Designing a minibinder against a DUF1273 family protein from Eubacteriales

Target sequence: MILNTICFKCTQYLISQKGEVAMQKKTCCVTGHRNIPDAQRPYVESELRREVCQAIQDGYTRFISGFAAGADLIFADIVAEQKKLHPEISLEAALPHAARVNTHDARFHELLSMCDAVKVECEKYAPYCFDRRNRYMVRQSQRVIAVFDGRRTGGTALTLRYAQKLDREIRMVHIRADSAGG

Starting binder sequence: NEELLKEYKELLEEPFELAKIFLEKGIPILEFYLNRAAIVEAYRNGKLSAKEAVEAMKKHIEKVKKAIQ

Predicted structure:
Amino acid sequence: MILNTICFKCTQYLISQKGEVAMQKKTCCVTGHRNIPDAQRPYVESELRREVCQAIQDGYTRFISGFAAGADLIFADIVAEQKKLHPEISLEAALPHAARVNTHDARFHELLSMCDAVKVECEKYAPYCFDRRNRYMVRQSQRVIAVFDGRRTGGTALTLRYAQKLDREIRMVHIRADSAGG
Amino acid sequence: NEELLKEYKELLEEPFELAKIFLEKGIPILEFYLNRAAIVEAYRNGKLSAKEAVEAMKKHIEKVKKAIQ
């Protein structure tokens, strides 16, 4: 039997399979507040750039943004810029529902047009679609970069608890809780 | 081919103004984003040659232009 004959080769194949799993696209996503106070925005941009560049150096090639305002679009903008220098990396949009594309935010549309993949979680709006989108992003990712003020409630807090439950690596960009909303 | 890659990159440059036109005219814009992304993904994954990607993107752009008219 050919399958039985390769038991030792199956061990090497399984090691190669683990290597192939390690060669599966290493994926990094972002979570964070939709409102970034103007005074803290340059700091957030600098820290997100540092974290994205570090992820690229660490072999991450797939980058997922939820395309919400604030942290998500800042991250997407940085990834789109880095794609010019690193053709192997990709930007993916994970939209909660189809109606998100009705925004008049010019930056949203420019960045969405630069995406290598677009996933829409729900055809129609429903409140649960945001959580489903966030869980998808975390499940896909080995690293989560978070722009977070430490609040106990809200979508970012919930997403981080989910990432922790799944034992994902979390990289924190801490911001102050002044007028942050999110 | 260097000329094909240049043409592909130019075709990838979706003008921001097209999105504005779609919104102003009430044209469903999501399908166009999904179609463009599908072509890009197929090319990056090696399912399309550079020539096939250019042709697919040209057909996509023609559909966009017709939808704007």

The site of interest on the target combines a helical region, including Ala98, Val101 and the stretch from His109 to Met114, with a loop at Cys115 and Asp116 and a strand from Ala117 to Val120. Lys25, Lys83 and Ile89 also belong to it. The binder is a helical protein of 69 residues whose starting version has no dependable placement on the target. All structures here are computed, so read every effect on binding as a prediction, not a measurement. Each round alters the best design so far, called the template.

1. Problem: Which better describes the variant with P15A, F16K and R44K: a stronger predicted binder than the starting design, or a weaker one? Solution: A far stronger one, which now takes up a definite position. In the binder's first helix, Lys16 replaces an aromatic ring and forms a salt bridge with target Glu110, while Ala15 makes no lasting contact. In the second helix, Lys44 lies against target Asp116, pairs with its charge and hydrogen bonds to the backbone of Ile89, despite the like charge of Lys83 nearby. Removing a proline may also steady the first helix, but no change can be credited alone. All three enter the template.

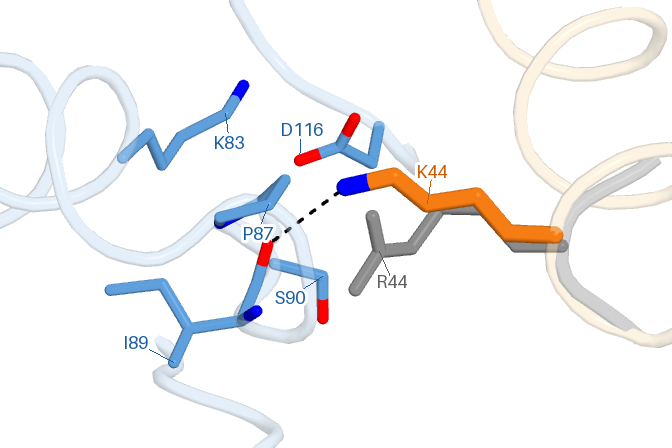
R44K beside target Lys83, Ile89 and Asp116, with the old binder laid onto the new pose, the old side chain gray, the new one orange and target residues blue. Only one of the repeated predictions is pictured each time, with dashes for its possible hydrogen bonds; the text follows the consensus of the predictions, so the two can differ.

2. Problem: Describe the change in predicted affinity resulting from A37E. Solution: Predicted affinity falls sharply. Ala37, in the binder's second helix, sits against Ala117 and Val118 of the target strand, whereas the glutamate variant cannot be placed reliably. A longer, charged side chain probably finds neither room nor a partner on this nonpolar patch. The template keeps Ala37.

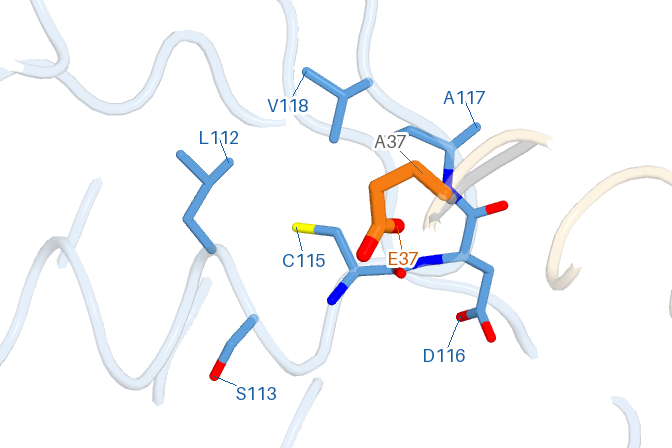
A37E near target Asp116, Ala117 and Val118, with the variant laid onto the earlier design's pose.

3. Problem: Give a verdict on K16M, F22H and V40A together: tighter, looser or the same predicted binding? Solution: Much looser, with no settled position on the target. In the template, Lys16 pairs with target Glu110, Val40 rests against target Asp116, and Phe22 has no regular partner. Neutral methionine cannot form the salt bridge, which is one plausible cause, but this round cannot separate the three changes. None is kept.

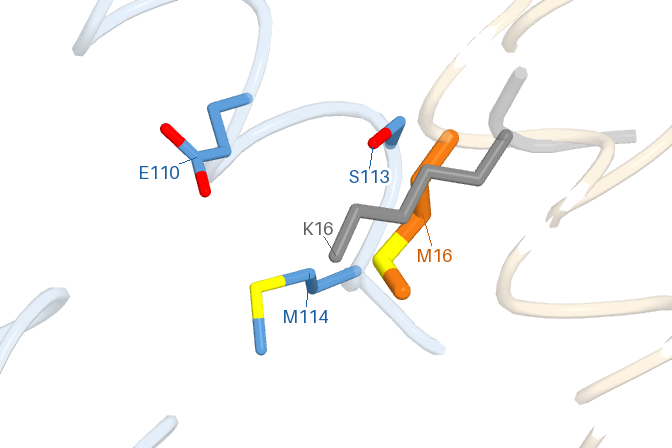
K16M beside target Glu110, Ser113 and Met114.

4. Problem: In the computational model, does R36N tighten or loosen the complex with the target? Solution: It loosens the complex greatly. Arg36 reaches from the binder's second helix to hydrogen bond with the backbone of target Ser113 and Cys115, where a helix gives way to a loop. With asparagine, no clear binding arrangement emerges. Helix ends tend to expose carbonyl oxygens, and a short, neutral amide probably cannot serve them as a long, positive side chain does. Arg36 stays.

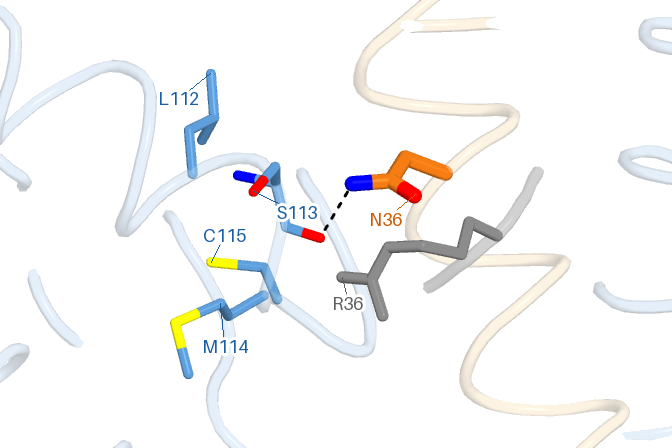
R36N beside target Leu112, Ser113, Met114 and Cys115.

5. Problem: Is the E31F variant expected to be a stronger binder than the template, or a weaker one? Solution: A much weaker one. Binder Glu31, in the second helix, lies against target Phe8, so an aromatic replacement might seem a natural match. Yet the variant has no trustworthy placement. The old contact does not explain this, although trading a charge for a bulky ring could disturb the binder's surface. The change is dropped.

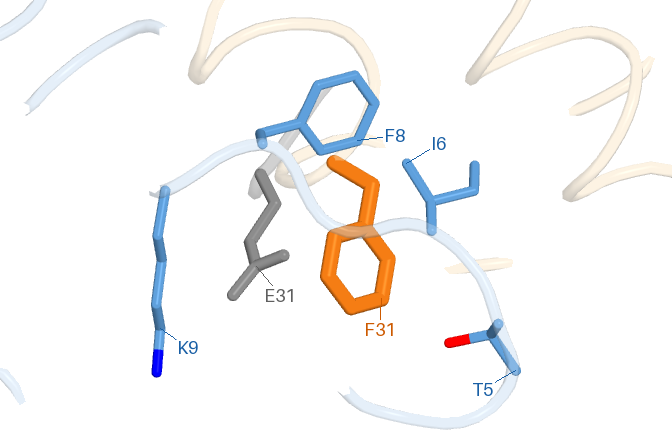
E31F near target Ile6, Phe8 and Lys9, with the variant laid onto the earlier design's pose.

6. Problem: How does predicted affinity respond to F32Y? Solution: It falls steeply. Binder Phe32, also in the second helix, only grazes target Phe8, and with tyrosine the model no longer settles on a complex. So faint a contact hardly accounts for the loss. Perhaps the added hydroxyl fits poorly into the binder's own packing. Phe32 remains.

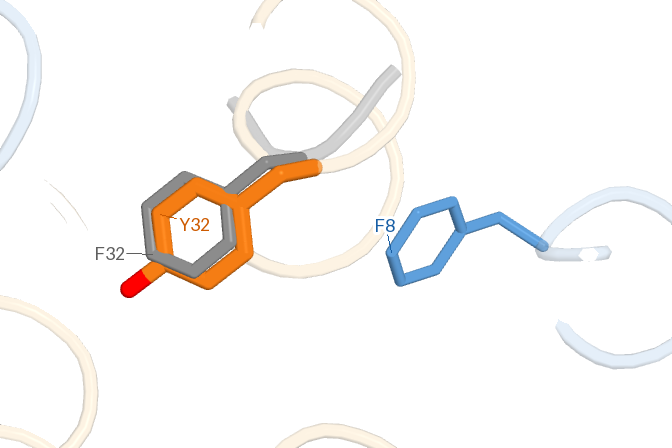
F32Y next to target Phe8, with the variant laid onto the earlier design's pose.

7. Problem: Give a verdict on F22Y: tighter, looser or the same binding in the model? Solution: Much tighter. Neither ring at this position in the binder's first helix keeps up a contact with the target, but the binder shifts its position. The benefit of the hydroxyl therefore seems indirect, and the contacts do not reveal its source. The same substitution can evidently have opposite effects at different positions. Tyr22 joins the template.

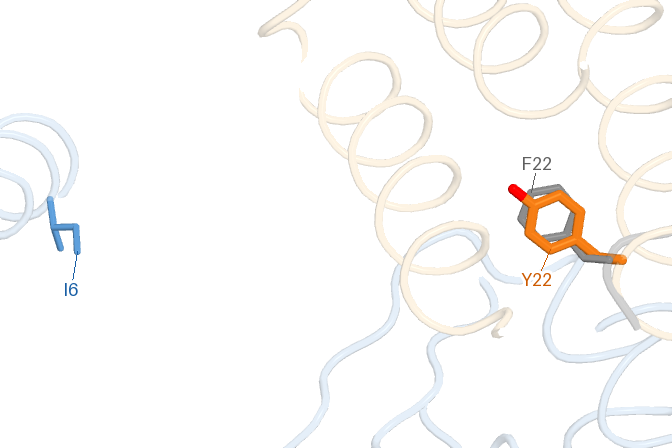
F22Y with target Ile6.

8. Problem: Does V40A, on its own, tighten or loosen the modelled complex? Solution: It tightens the complex. Binder Ala40 rests against target Asp116 as valine did, but the binder moves. Its Glu41 gains a backbone-to-backbone hydrogen bond with Asp116 and a contact with Ala117, and its Arg36 gains a hydrogen bond to the backbone of Leu112. Binder Tyr33 gives up its bond to the backbone of His109. The smaller side chain probably lets the second helix approach the target loop more closely. This suggests that V40A was not the main problem in round 3, though the template then differed at position 22. Ala40 is carried forward.

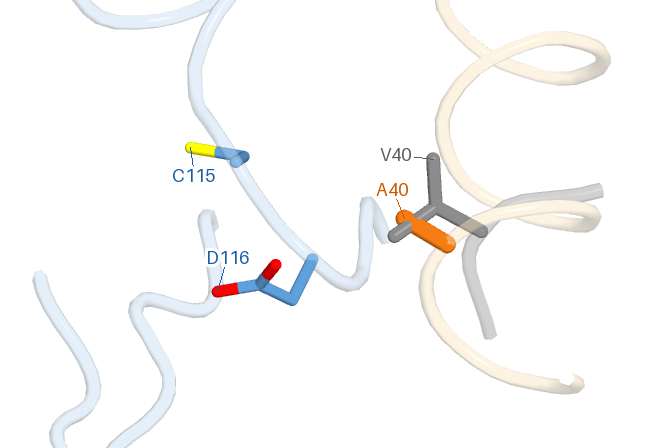
V40A beside target Cys115 and Asp116.

9. Problem: Which better describes the G26D variant: a stronger predicted binder than the template, or a weaker one? Solution: A far weaker one, whose location on the target is uncertain. Gly26 lies in the loop between the binder's first two helices and has no steady contact to lose. Glycine can adopt backbone angles that other residues find costly, so aspartate may strain the turn. The template keeps Gly26.

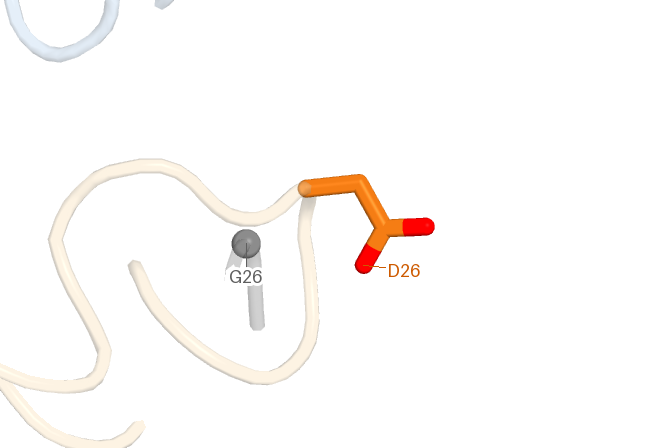
G26D, with the variant laid onto the earlier design's pose and no target residue close enough to be drawn.

10. Problem: Describe the change in predicted affinity resulting from H60F. Solution: Predicted affinity rises. Position 60, in the binder's third helix, has no sustained contact with the target before or after, yet the binder shifts again. Its Glu41 gains a salt bridge with target Lys119 and the backbone of its Lys44 hydrogen bonds to target Lys25, while Arg36 loses its bond to Leu112. A more hydrophobic ring may improve the packing between the binder's helices and so adjust the face they present. Phe60 enters the template.

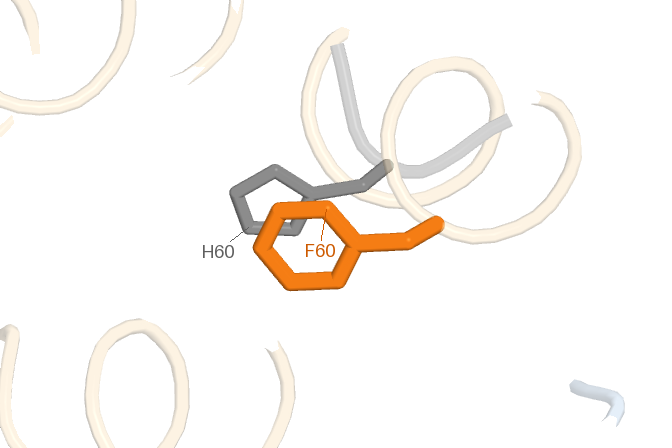
H60F, with no target residue close enough to be drawn.

11. Problem: Give a verdict on L23H: tighter, looser or the same predicted binding? Solution: Looser. Leu23, in the binder's first helix, nestles against target His109, which the new histidine merely brushes. The salt bridge from binder Glu41 to target Lys119 also disappears. Leucine's branched, nonpolar side chain probably covers the target ring better than a flat, polar one can. Leu23 is retained.

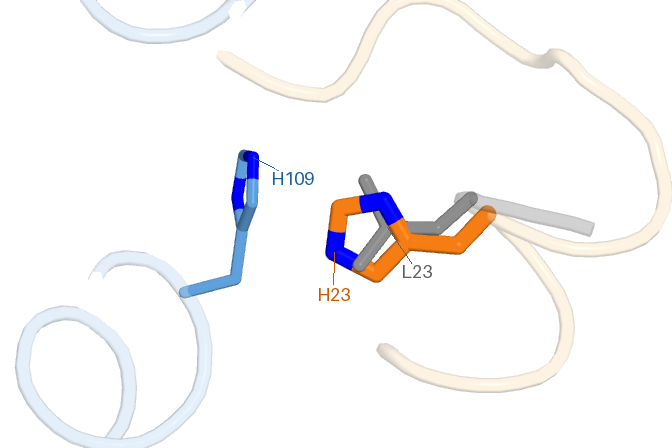
L23H beside target His109.

12. Problem: In the computational model, do L23F, R36I and E41Q together tighten or loosen the complex? Solution: They loosen it greatly. Binder Phe23 extends its contacts beyond target His109 to Asn102, Thr103 and His104. However, Ile36 cannot donate side-chain hydrogen bonds and only skims target Ser113. Gln41 loses the backbone bond with Asp116 and the salt bridge with Lys119, keeping just light contacts. As the binder shifts, Leu30, Tyr33 and Ala37 pick up contacts with target Val120, His109 and Asp116 respectively, but Ala37 leaves Val118, and Lys44 and Asn45 release Lys25. The added packing apparently cannot replace the polar anchors, though no single change can be blamed. All three are discarded.

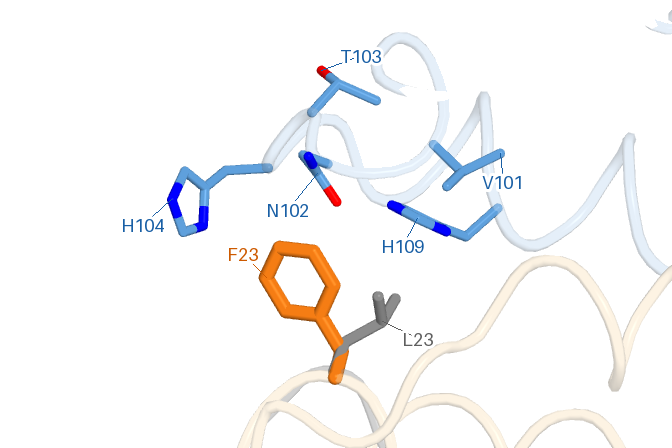
L23F near target Asn102, Thr103, His104 and His109, with the old binder laid onto the new pose.

13. Problem: With L23Y, I29M and R36Y, is the variant a stronger predicted binder than the template, or a weaker one? Solution: A much weaker one, with no convincing placement. The changes disturb Leu23 against target His109, Ile29 against target Val101, and the hydrogen bonds from Arg36 to the target backbone. Round 4 makes the loss of arginine a likely contributor, but the other changes may matter too. The template stands.

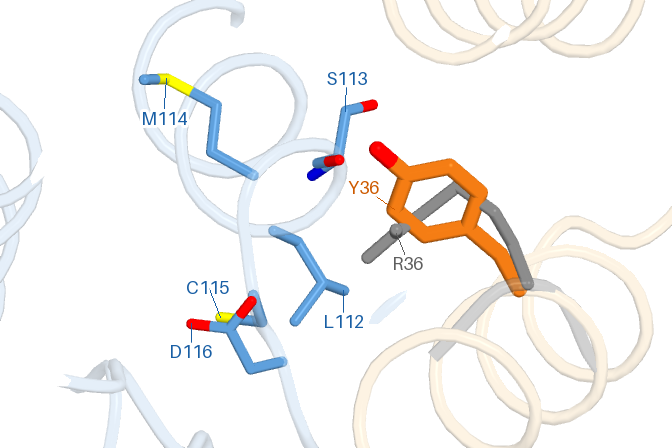
R36Y near target Ser113, Met114 and Cys115, with the variant laid onto the earlier design's pose.

14. Problem: What happens to predicted affinity with R36K? Solution: It falls. Binder Lys36 keeps the positive charge and the hydrogen bond to the backbone of target Ser113, but loses the one to Cys115. Arginine's broad guanidinium group can probably span backbone oxygens that a single amino group cannot, so charge alone seems insufficient. Arg36 stays.

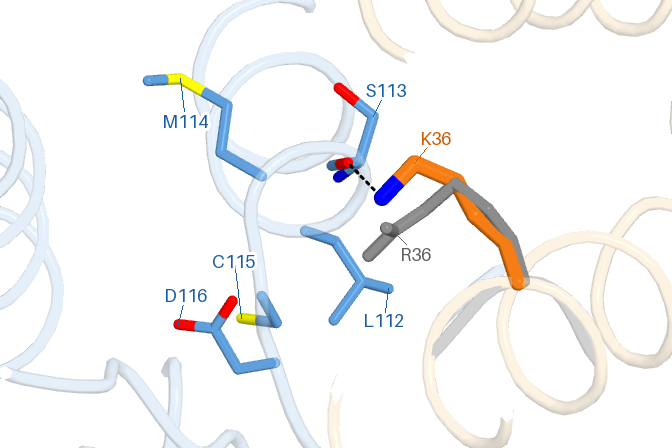
R36K beside target Ser113, Met114 and Cys115.

15. Problem: Give a verdict on A37Y: tighter, looser or the same modelled binding? Solution: Far looser. The close fit of binder Ala37 against target Ala117 and Val118 gives way to a complex that the model cannot resolve. Since both charged glutamate and neutral tyrosine fare badly here, lack of space is the simplest inference. Ala37 is kept.

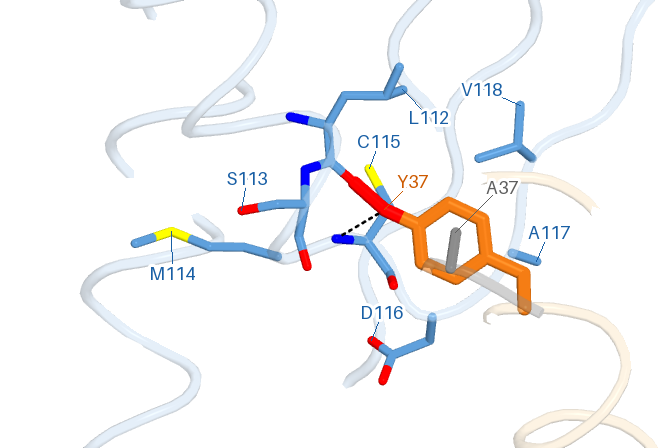
A37Y near target Asp116, Ala117 and Val118, with the variant laid onto the earlier design's pose.

The best design overall is the template from round 10, carrying P15A, F16K, F22Y, V40A, R44K and H60F. It has a confidently modelled interface and is predicted to bind far better than the starting design.

Final binder sequence: NEELLKEYKELLEEAKELAKIYLEKGIPILEFYLNRAAIAEAYKNGKLSAKEAVEAMKKFIEKVKKAIQ

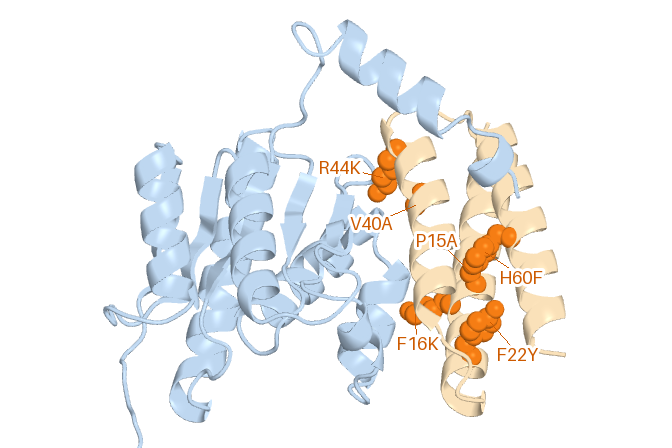
The whole final complex, with the target pale blue, the binder pale orange and side chains that differ from the start as orange spheres.

What does this target want from a binder? The predictions favor a helix lying close along target residues 112 to 119. Binder position 36 calls for arginine, to reach the backbone of Ser113 and Cys115, and positions 37 and 40 suit small alanines against Ala117, Val118 and Asp116. Charged residues flank this center: binder Lys16 pairs with Glu110, Glu41 with Lys119 and Lys44 with Asp116, while Asn45 hydrogen bonds to Lys25. None of these flanking residues is tested alone.

The modelled interface also relies on nonpolar packing, with binder Leu23 against His109, Ile29 and Leu30 against Val101, and Leu34 against Val118. Binder Tyr33 hydrogen bonds to His109 and covers Leu112 and Ser113. Away from direct contact, the predictions favor Tyr22, Phe60 and the loop's Gly26. They argue against replacing Arg36, even with lysine, enlarging position 37, putting histidine at 23, or introducing phenylalanine at 31 or tyrosine at 32.